Stepwise swaps in an antibody Fv against a DUF465 protein

The target was a DUF465 domain-containing protein from Paenisporosarcina, or possibly one domain of it. Its site was almost entirely helical and mixed charged, polar and hydrophobic side chains.

Target sequence: MSFFSKIFEAKNRRKTDRSIEQYNTKHGRLMSQVSEYEMIEKIDPTAEALILKRQLMKEKIILIERERNQLIQQLQTYIAKHKPASNSRYHVMLNKLNK

Starting antibody Fv: VH: QVQLTESGPGLVAPSQSLSITCTVSGFSLRDRAVHWVRQPPGKGLEWLVVIELKGNTYYNSALKSRLSISKDNSKSQVFLKMNSLQTDDTAMYYCARSWTMDYWGQGTTLTVSS VL: DIELTQSPATLSVTPGDSVSLSCRASQSVDDDLHWYQQKSHESPRLLIKYASIRASGIPSRFSGSGSGTDFTLSINSVETEDFGMYFCQQSEFVPYTFGGGTKLEIK

Co-folded model of the target and the binder:
């Protein structure tokens, strides 16, 4: 699933803001779940299923971070080329994505 | 033994604010997320908010302007505040442990009435 | 918001019957779909997490299947303590949402 399509079209400002929020929420959830499962994995009767689920969550983290990194690169390229004001929506978006 | 217990005011007048506490035992709030979920009488469940183990919070956007969540790890307590109460906020309010909501409290009833 | 549509709304059975409860999502939620039981005047109880993984302490007569938009909770040989409400819940998209429920009742 792609979080960030057509970010530079003016009609997509609210859609892009929602996508950043959905990315940050999903990323935070997956990171938190991986941490929770690391603590209980050895004792839980469903430990084999949890190990697999945790590995799949780690793979999802990699995939969505890759998409975020592509968006960061596009924002940086746009800013370097067009030199918008320092409080532009593109600088705000970049700040929200840099964690 | 994992346990969650909600406590709140029971009856509140419209336009006032709600404060509910979830007290937990048998696990640390440093290790698990906690959700708030409500259920109006005879109706389905509505997810409100989660606070995760590092303190990050994620809100139901329909209610975000009226909700805040916080916790005190040392007291094993999670706090929900809701402002500008209306009669349709009448519900059972539950807290639940972990992202999969594997343990739930017994709930506390809130009635919003004149 | 993701709408979860549960069917049927009510399912009347005799103890010993096997049943299937349906949950359909308005868009794909991958496997981030969970099932809960709620008996009258009780809190919800987690049955199945991530579409198919039984929660701790849940009897093997409960099973879940599906991914994407179509999910099924199966109860093999219903017992008298199984009567009550069943809800599905998705955790792929904020806000997390619950289905309207299926009431499992004695015939």
């Amino acid at each position: 699933m792609s979080f960030f399509s057509k970010i530079f079209e003016a009609k997509n400002r609210r859609k892009t803001d929602r996508s950043i929020e959905q990315y940050n929420t999903k990323h935070g959830r997956l990171m938190s779940q991986v941490s929770e499962y690391e603590m209980i994995e050895k004792i839980d009767p469903t430990a084999e299923a949890l190990i697999l689920k945790r590995q799949l969550m780690k793979e999802k983290i990699i995939l969505i971070e890759r998409e975020r990194n592509q968006l960061i690169q596009q924002l940086q390229t746009y800013i370097a080329k067009h030199k918008p004001a320092s409080n532009s929506r593109y600088h705000v978006m970049l700040n929200k994505l840099n964690k | 033994q994992v346990q969650l217990t909600e406590s709140g005011p029971g009856l509140v007048a419209p336009s006032q604010s709600l404060s509910i506490t979830c007290t937990v035992s048998g696990f640390s709030l440093r290790d698990r997320a906690v959700h708030w979920v409500r259920q109006p009488p005879g109706k389905g469940l509505e997810w409100l908010v989660v606070i995760e183990l590092k303190g990050n919070t994620y809100y139901n956007s329909a209610l975000k302007s009226r909700l805040s969540i916080s916790k005190d790890n040392s007291k094993s307590q999670v706090f929900l505040k809701m402002n500008s109460l209306q009669t349709d906020d009448t519900a059972m309010y539950y807290c639940a442990r972990s992202w999969t909501m594997d343990y739930w409290g017994q709930g506390t009833t809130l009635t919003v009435s004149s | 918001d993701i709408e979860l549509t549960q069917s049927p709304a009510t399912l009347s059975v005799t103890p010993g019957d096997s049943v299937s409860l349906s949950c359909r999502a308005s868009q794909s939620v991958d496997d981030d779909l969970h099932w809960y039981q709620q008996k009258s005047h009780e809190s919800p109880r987690l049955l199945i997490k991530y579409a198919s993984i039984r929660a701790s302490g849940i009897p093997s007569r409960f099973s879940g299947s599906g991914s994407g938009t179509d999910f099924t909770l199966s109860i093999n040989s219903v017992e008298t303590e199984d009567f009550g409400m069943y809800f599905c819940q998705q955790s792929e998209f904020v806000p997390y949402t619950f289905g309207g429920g299926t009431k499992l009742e004695i015939k």

Residues are numbered sequentially along each chain, not by an antibody scheme. All structures and binding changes here were predicted by a computational model, not observed in experiments.

The first step, heavy-chain Y58F/light-chain Y50I, made predicted binding much weaker. Heavy-chain Tyr58 in CDR-H2 had rested against target Thr25. Light-chain Tyr50 in CDR-L2 had hydrogen-bonded to target Gln33 and Tyr37 and packed against Tyr37, Lys53 and Met57. The variant could not be placed reliably, but losing two hydroxyls and a ring was a plausible cost.

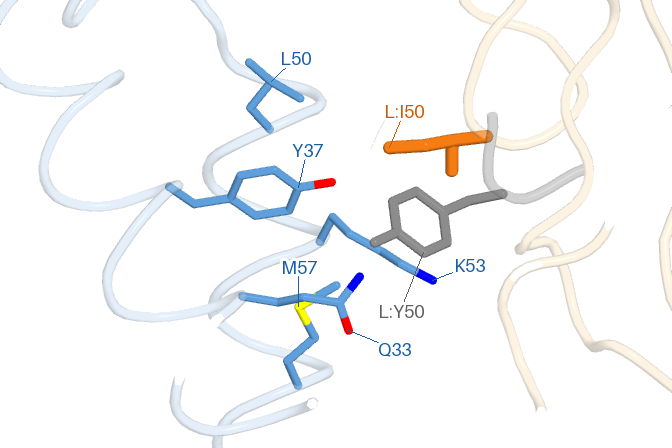
Light-chain Y50I, with the old side chain gray, the new one orange, and target Gln33, Tyr37, Leu50, Lys53 and Met57 blue. Each close-up shows one of several predicted models, with close polar atoms joined by dashes; the description keeps to bonds found in a majority of the models.

Heavy-chain R32K/light-chain V94Y was predicted to be deleterious. Heavy-chain Arg32 in CDR-H1 had lain against target Glu36 and Ile40, while light-chain Val94 in CDR-L3 had touched target Thr25 and bonded through its backbone to Gln22. Lysine's shorter reach or tyrosine's bulk may have mattered, though no trustworthy structure emerged.

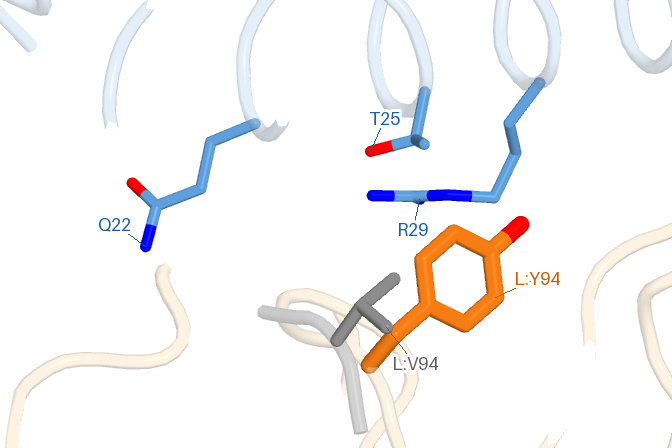
Light-chain V94Y beside target Gln22, Thr25 and Arg29.

With heavy-chain Y58F/S98Y, the antibody was far less likely to bind, by the model. Ser98 in CDR-H3 had only grazed target Glu36, and a tyrosine may not have fitted there. The new arrangement was uncertain, and the hydroxyl removed from heavy-chain Tyr58 remained an alternative explanation.

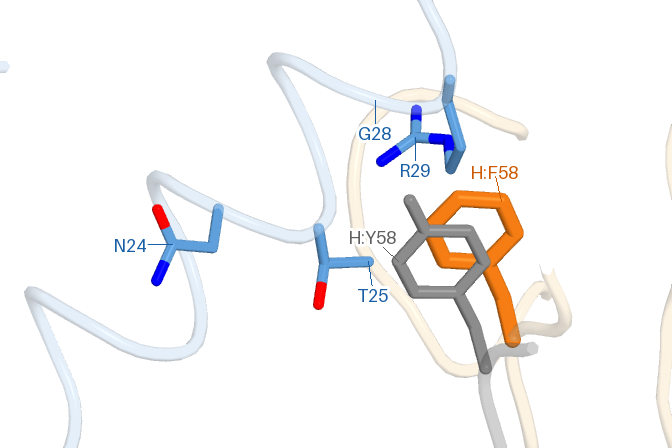
Heavy-chain Y58F with target Asn24, Thr25, Gly28 and Arg29.

Heavy-chain D31Y/light-chain F93S was predicted to be beneficial. In CDR-H1, aspartate had touched target Met39, whereas tyrosine reached both Met39 and Ile43, a nonpolar patch that probably suited a ring better than a charge. In CDR-L3, serine gave up phenylalanine's contact with target Met1 and just brushed Arg29. Light-chain Lys49 and Tyr50 also gained contact with target Leu50. The two swaps, never tested separately, were carried into a new parent sequence, the basis for further comparison.

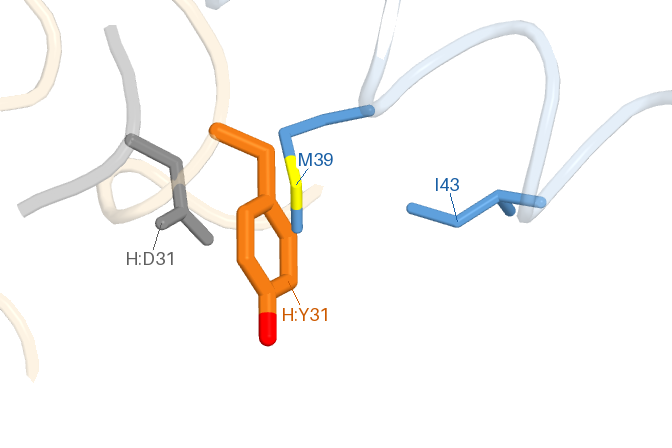
Heavy-chain D31Y next to target Met39 and Ile43.

Predicted binding was weaker after light-chain D30T/Y50F. In CDR-L1, the salt bridge from Asp30 to target Lys60 became a hydrogen bond from threonine. Phenylalanine at position 50 lay against target Tyr37, Lys53 and Met57 but could not hydrogen-bond to Tyr37, and both it and light-chain Lys49 lost contact with target Leu50. Either the missing charge or the missing hydroxyl could have been responsible.

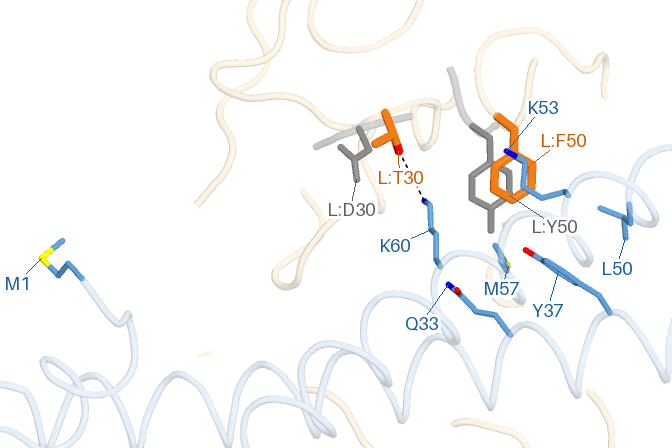
Light-chain D30T/Y50F among target residues including Tyr37, Leu50, Lys53, Met57 and Lys60.

The next step, heavy-chain A33L/light-chain Y96F, was predicted to be strongly deleterious. The backbone of heavy-chain Ala33 in CDR-H1 had hydrogen-bonded to target Glu36, and light-chain Tyr96 in CDR-L3 had bonded to target Arg29. Leucine might have crowded the first bond, and phenylalanine lacked a hydroxyl for the second, but there was no dependable structure to check.

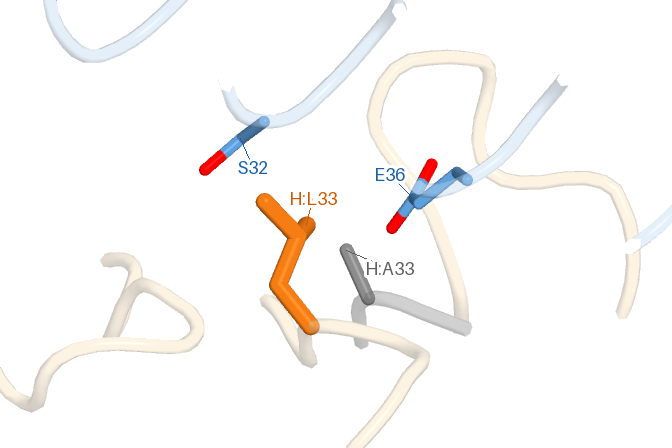
Heavy-chain A33L near target Ser32 and Glu36.

Light-chain D31N/Y96F made the antibody more likely to bind, by the model. In CDR-L1, asparagine replaced a salt bridge to target Lys53 with a hydrogen bond. Light-chain Phe96 packed against target Arg29 instead of bonding to it, as aromatic rings often do with arginine. Elsewhere, heavy-chain Arg32 gained a salt bridge to target Asp44, heavy-chain Tyr58 gained packing and a hydrogen bond at the backbone of target Gly28, and light-chain Val94 lost contact with target Arg29. Both swaps entered the parent sequence. Since Y96F was tolerated here, A33L became the likelier cause of the previous loss.

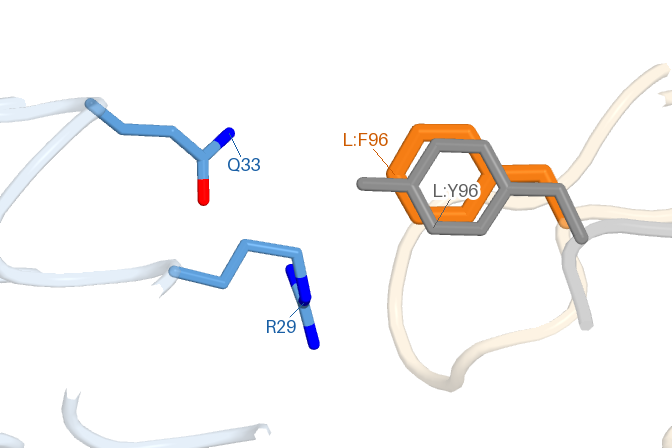
Light-chain Y96F alongside target Arg29 and Gln33.

Heavy-chain S98G/T100S weakened predicted binding. Glycine, like serine, scarcely met target Glu36, while removing the methyl group of Thr100 in CDR-H3 left little contact with target Tyr37. Heavy-chain contacts elsewhere also disappeared, including the bonds to target Asp44 and Gly28. Reduced packing or a more flexible loop may have unsettled the interface.

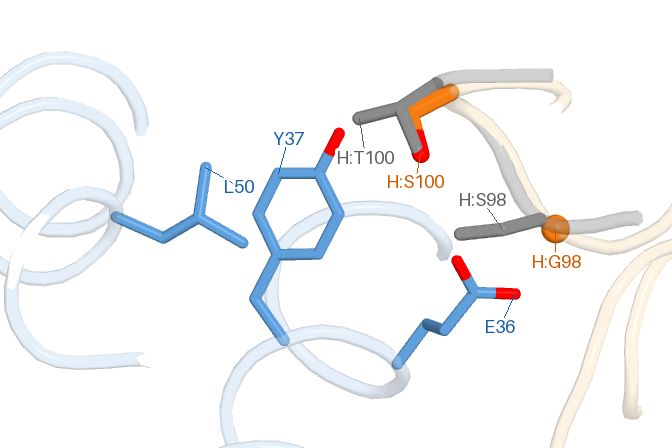
Heavy-chain S98G/T100S with target Glu36, Tyr37 and Leu50.

For heavy-chain Y58Q/light-chain Y50I, predicted binding was far weaker. Heavy-chain Tyr58 had packed against target Thr25, Gly28 and Arg29 and bonded to the backbone of the latter two, but glutamine merely skimmed Thr25 and Arg29. Light-chain Ile50 kept only target Lys53, losing Gln33, Tyr37, Leu50 and Met57. Each tyrosine apparently supplied a broad ring and a polar tip that its replacement could not match.

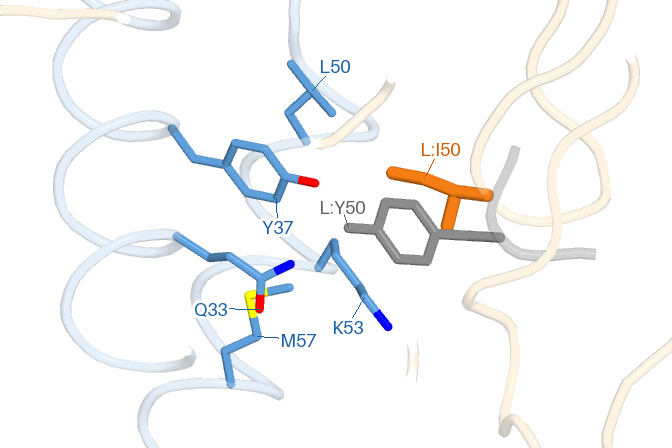
Light-chain Y50I facing target Gln33, Tyr37, Leu50, Lys53 and Met57.

Heavy-chain E52M/light-chain S91G left the antibody much less likely to bind, by the model. Heavy-chain Glu52 in CDR-H2 had hydrogen-bonded to target Ser32, and the backbone of light-chain Ser91 in CDR-L3 to target Arg29. The variant's placement was unresolved. Methionine was probably a poor partner for the target serine, and glycine may have loosened its loop.

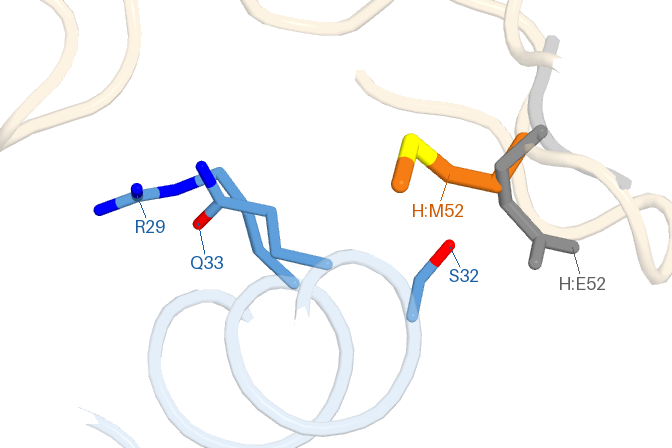
Heavy-chain E52M, overlaid on the earlier design's pose, with target Arg29, Ser32 and Gln33.

Heavy-chain R32H/light-chain D30E was predicted to be highly deleterious. Histidine, shorter and mostly uncharged, stayed against target Ile40 but lost the salt bridge to Asp44. Glutamate preserved the bridge to target Lys60, while heavy-chain Trp99 lost its contact with target Tyr37. These contacts pointed toward the missing arginine, without clearing the longer acid.

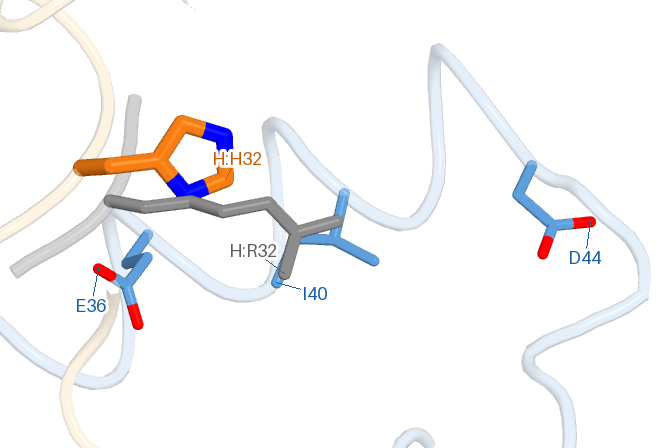
Heavy-chain R32H beside target Glu36, Ile40 and Asp44.

After heavy-chain Y31R/R32S, predicted binding was weaker. Arginine at position 31 still touched target Met39, but serine at 32 reached neither Ile40 nor Asp44 of the target. Light-chain Lys49 took up a bridge to that aspartate, while heavy-chain Tyr58 and Trp99 lost target Gly28 and Tyr37, respectively. An arginine one position over seemed to be no substitute.

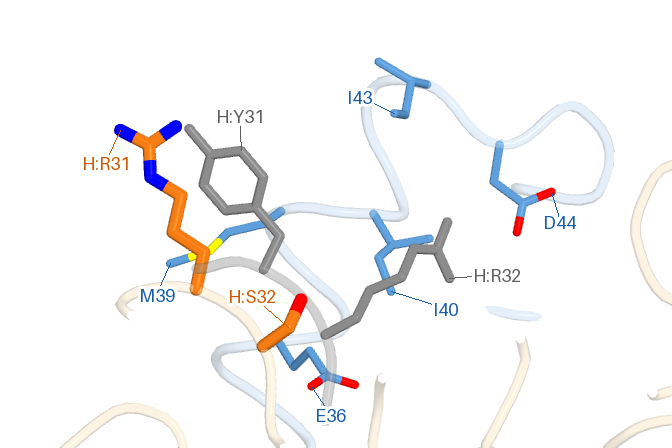
Heavy-chain Y31R/R32S with target Glu36, Met39, Ile40, Ile43 and Asp44.

Heavy-chain R32S/L53Y was predicted to be deleterious. Serine again gave up target Ile40 and Asp44. In CDR-H2, leucine had spanned target Ser32, Ser35 and Glu36, whereas tyrosine engaged only Ser35, adding a hydrogen bond to it. That bond apparently did not repay the lost salt bridge and packing.

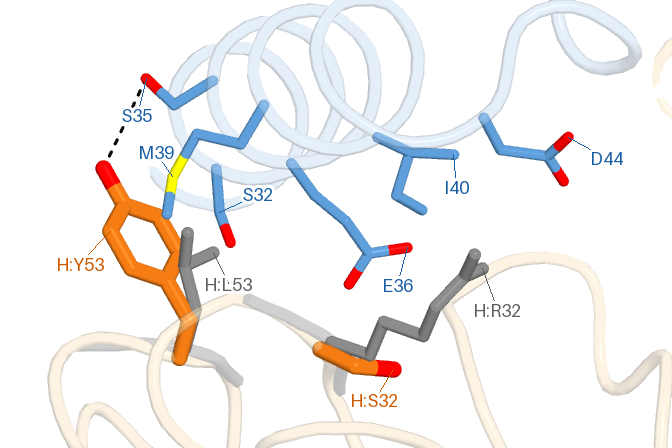
Heavy-chain R32S/L53Y among target residues including Ser32, Ser35, Glu36, Ile40 and Asp44.

Predicted binding fell sharply with heavy-chain S98T/light-chain K49F. Threonine gained a hydrogen bond to target Glu36, and phenylalanine kept the framework lysine's contact with target Leu50, so the direct contacts did not explain the result. Heavy-chain Trp99 also bonded to target Glu36 but lost its bond and packing with Ser32, suggesting a costly rearrangement of CDR-H3.

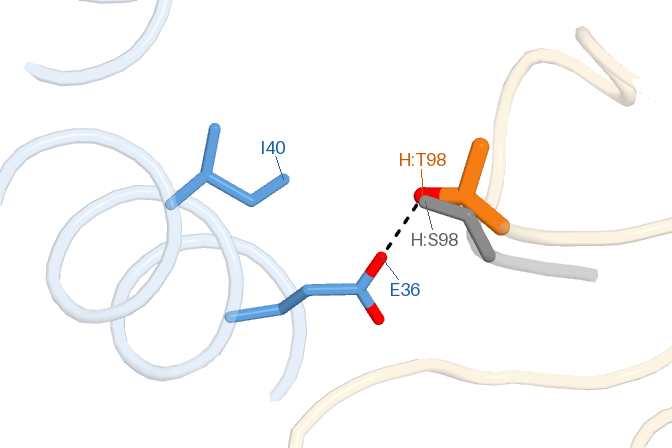
Heavy-chain S98T near target Glu36 and Ile40.

Heavy-chain R32S/A33D made binding far less likely, by the model. It removed the arginine that had met target Ile40 and Asp44, and put an acid where alanine's backbone had bonded to target Glu36. Charge repulsion or crowding was plausible, although the complex could not be modelled with confidence.

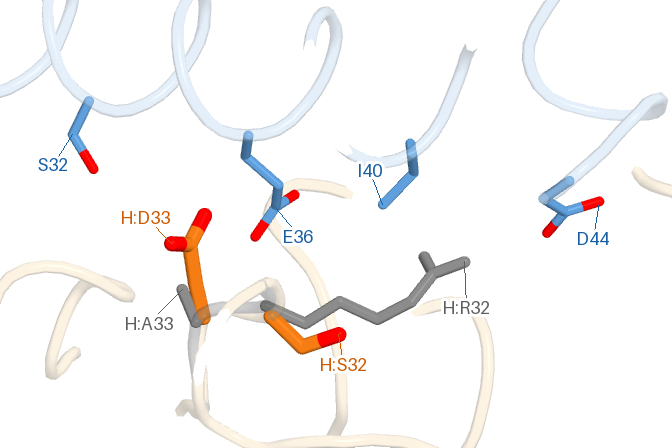
Heavy-chain R32S/A33D, overlaid on the earlier design's pose, with target Ser32, Glu36, Ile40 and Asp44.

The best design overall carried heavy-chain D31Y and light-chain D31N/F93S/Y96F. Its predicted binding was much stronger than the starting antibody's, and its interface was modelled with moderate confidence.

Final antibody Fv: VH: QVQLTESGPGLVAPSQSLSITCTVSGFSLRYRAVHWVRQPPGKGLEWLVVIELKGNTYYNSALKSRLSISKDNSKSQVFLKMNSLQTDDTAMYYCARSWTMDYWGQGTTLTVSS VL: DIELTQSPATLSVTPGDSVSLSCRASQSVDNDLHWYQQKSHESPRLLIKYASIRASGIPSRFSGSGSGTDFTLSINSVETEDFGMYFCQQSESVPFTFGGGTKLEIK

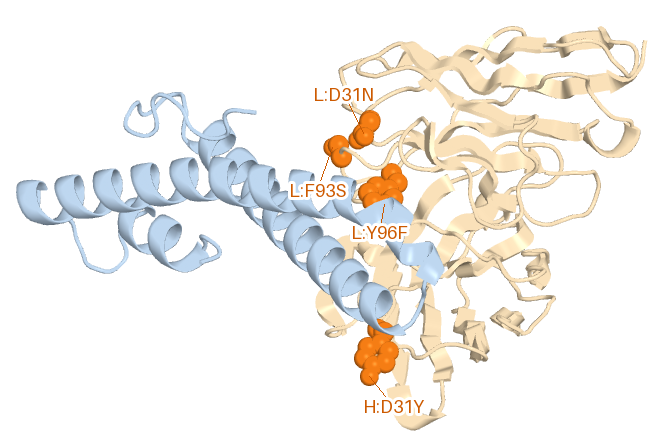
The whole final complex, with the target pale blue, the antibody pale orange and the side chains that differ from the start as orange spheres.

On the heavy chain, the predictions favored an aromatic residue at position 31 against target Met39, arginine at 32 reaching target Ile40 and Asp44, and a small alanine at 33 beside target Glu36. Heavy-chain Glu52, Leu53 and Trp99 supplied polar and nonpolar contacts around target Ser32, heavy-chain Tyr58 offered a ring and hydroxyl to target Gly28 and Arg29, and heavy-chain Thr100 met target Tyr37.

On the light chain, they favored tyrosine at 50 bonding to target Gln33 and Tyr37, aspartate at 30 paired with target Lys60, asparagine at 31 beside target Lys53, and phenylalanine at 96 against target Arg29. They argued against replacing heavy-chain Arg32, heavy-chain Tyr58 or light-chain Tyr50, enlarging heavy-chain Ala33, or altering heavy-chain Ser98. Because the swaps came in pairs, each single-position preference remained an inference.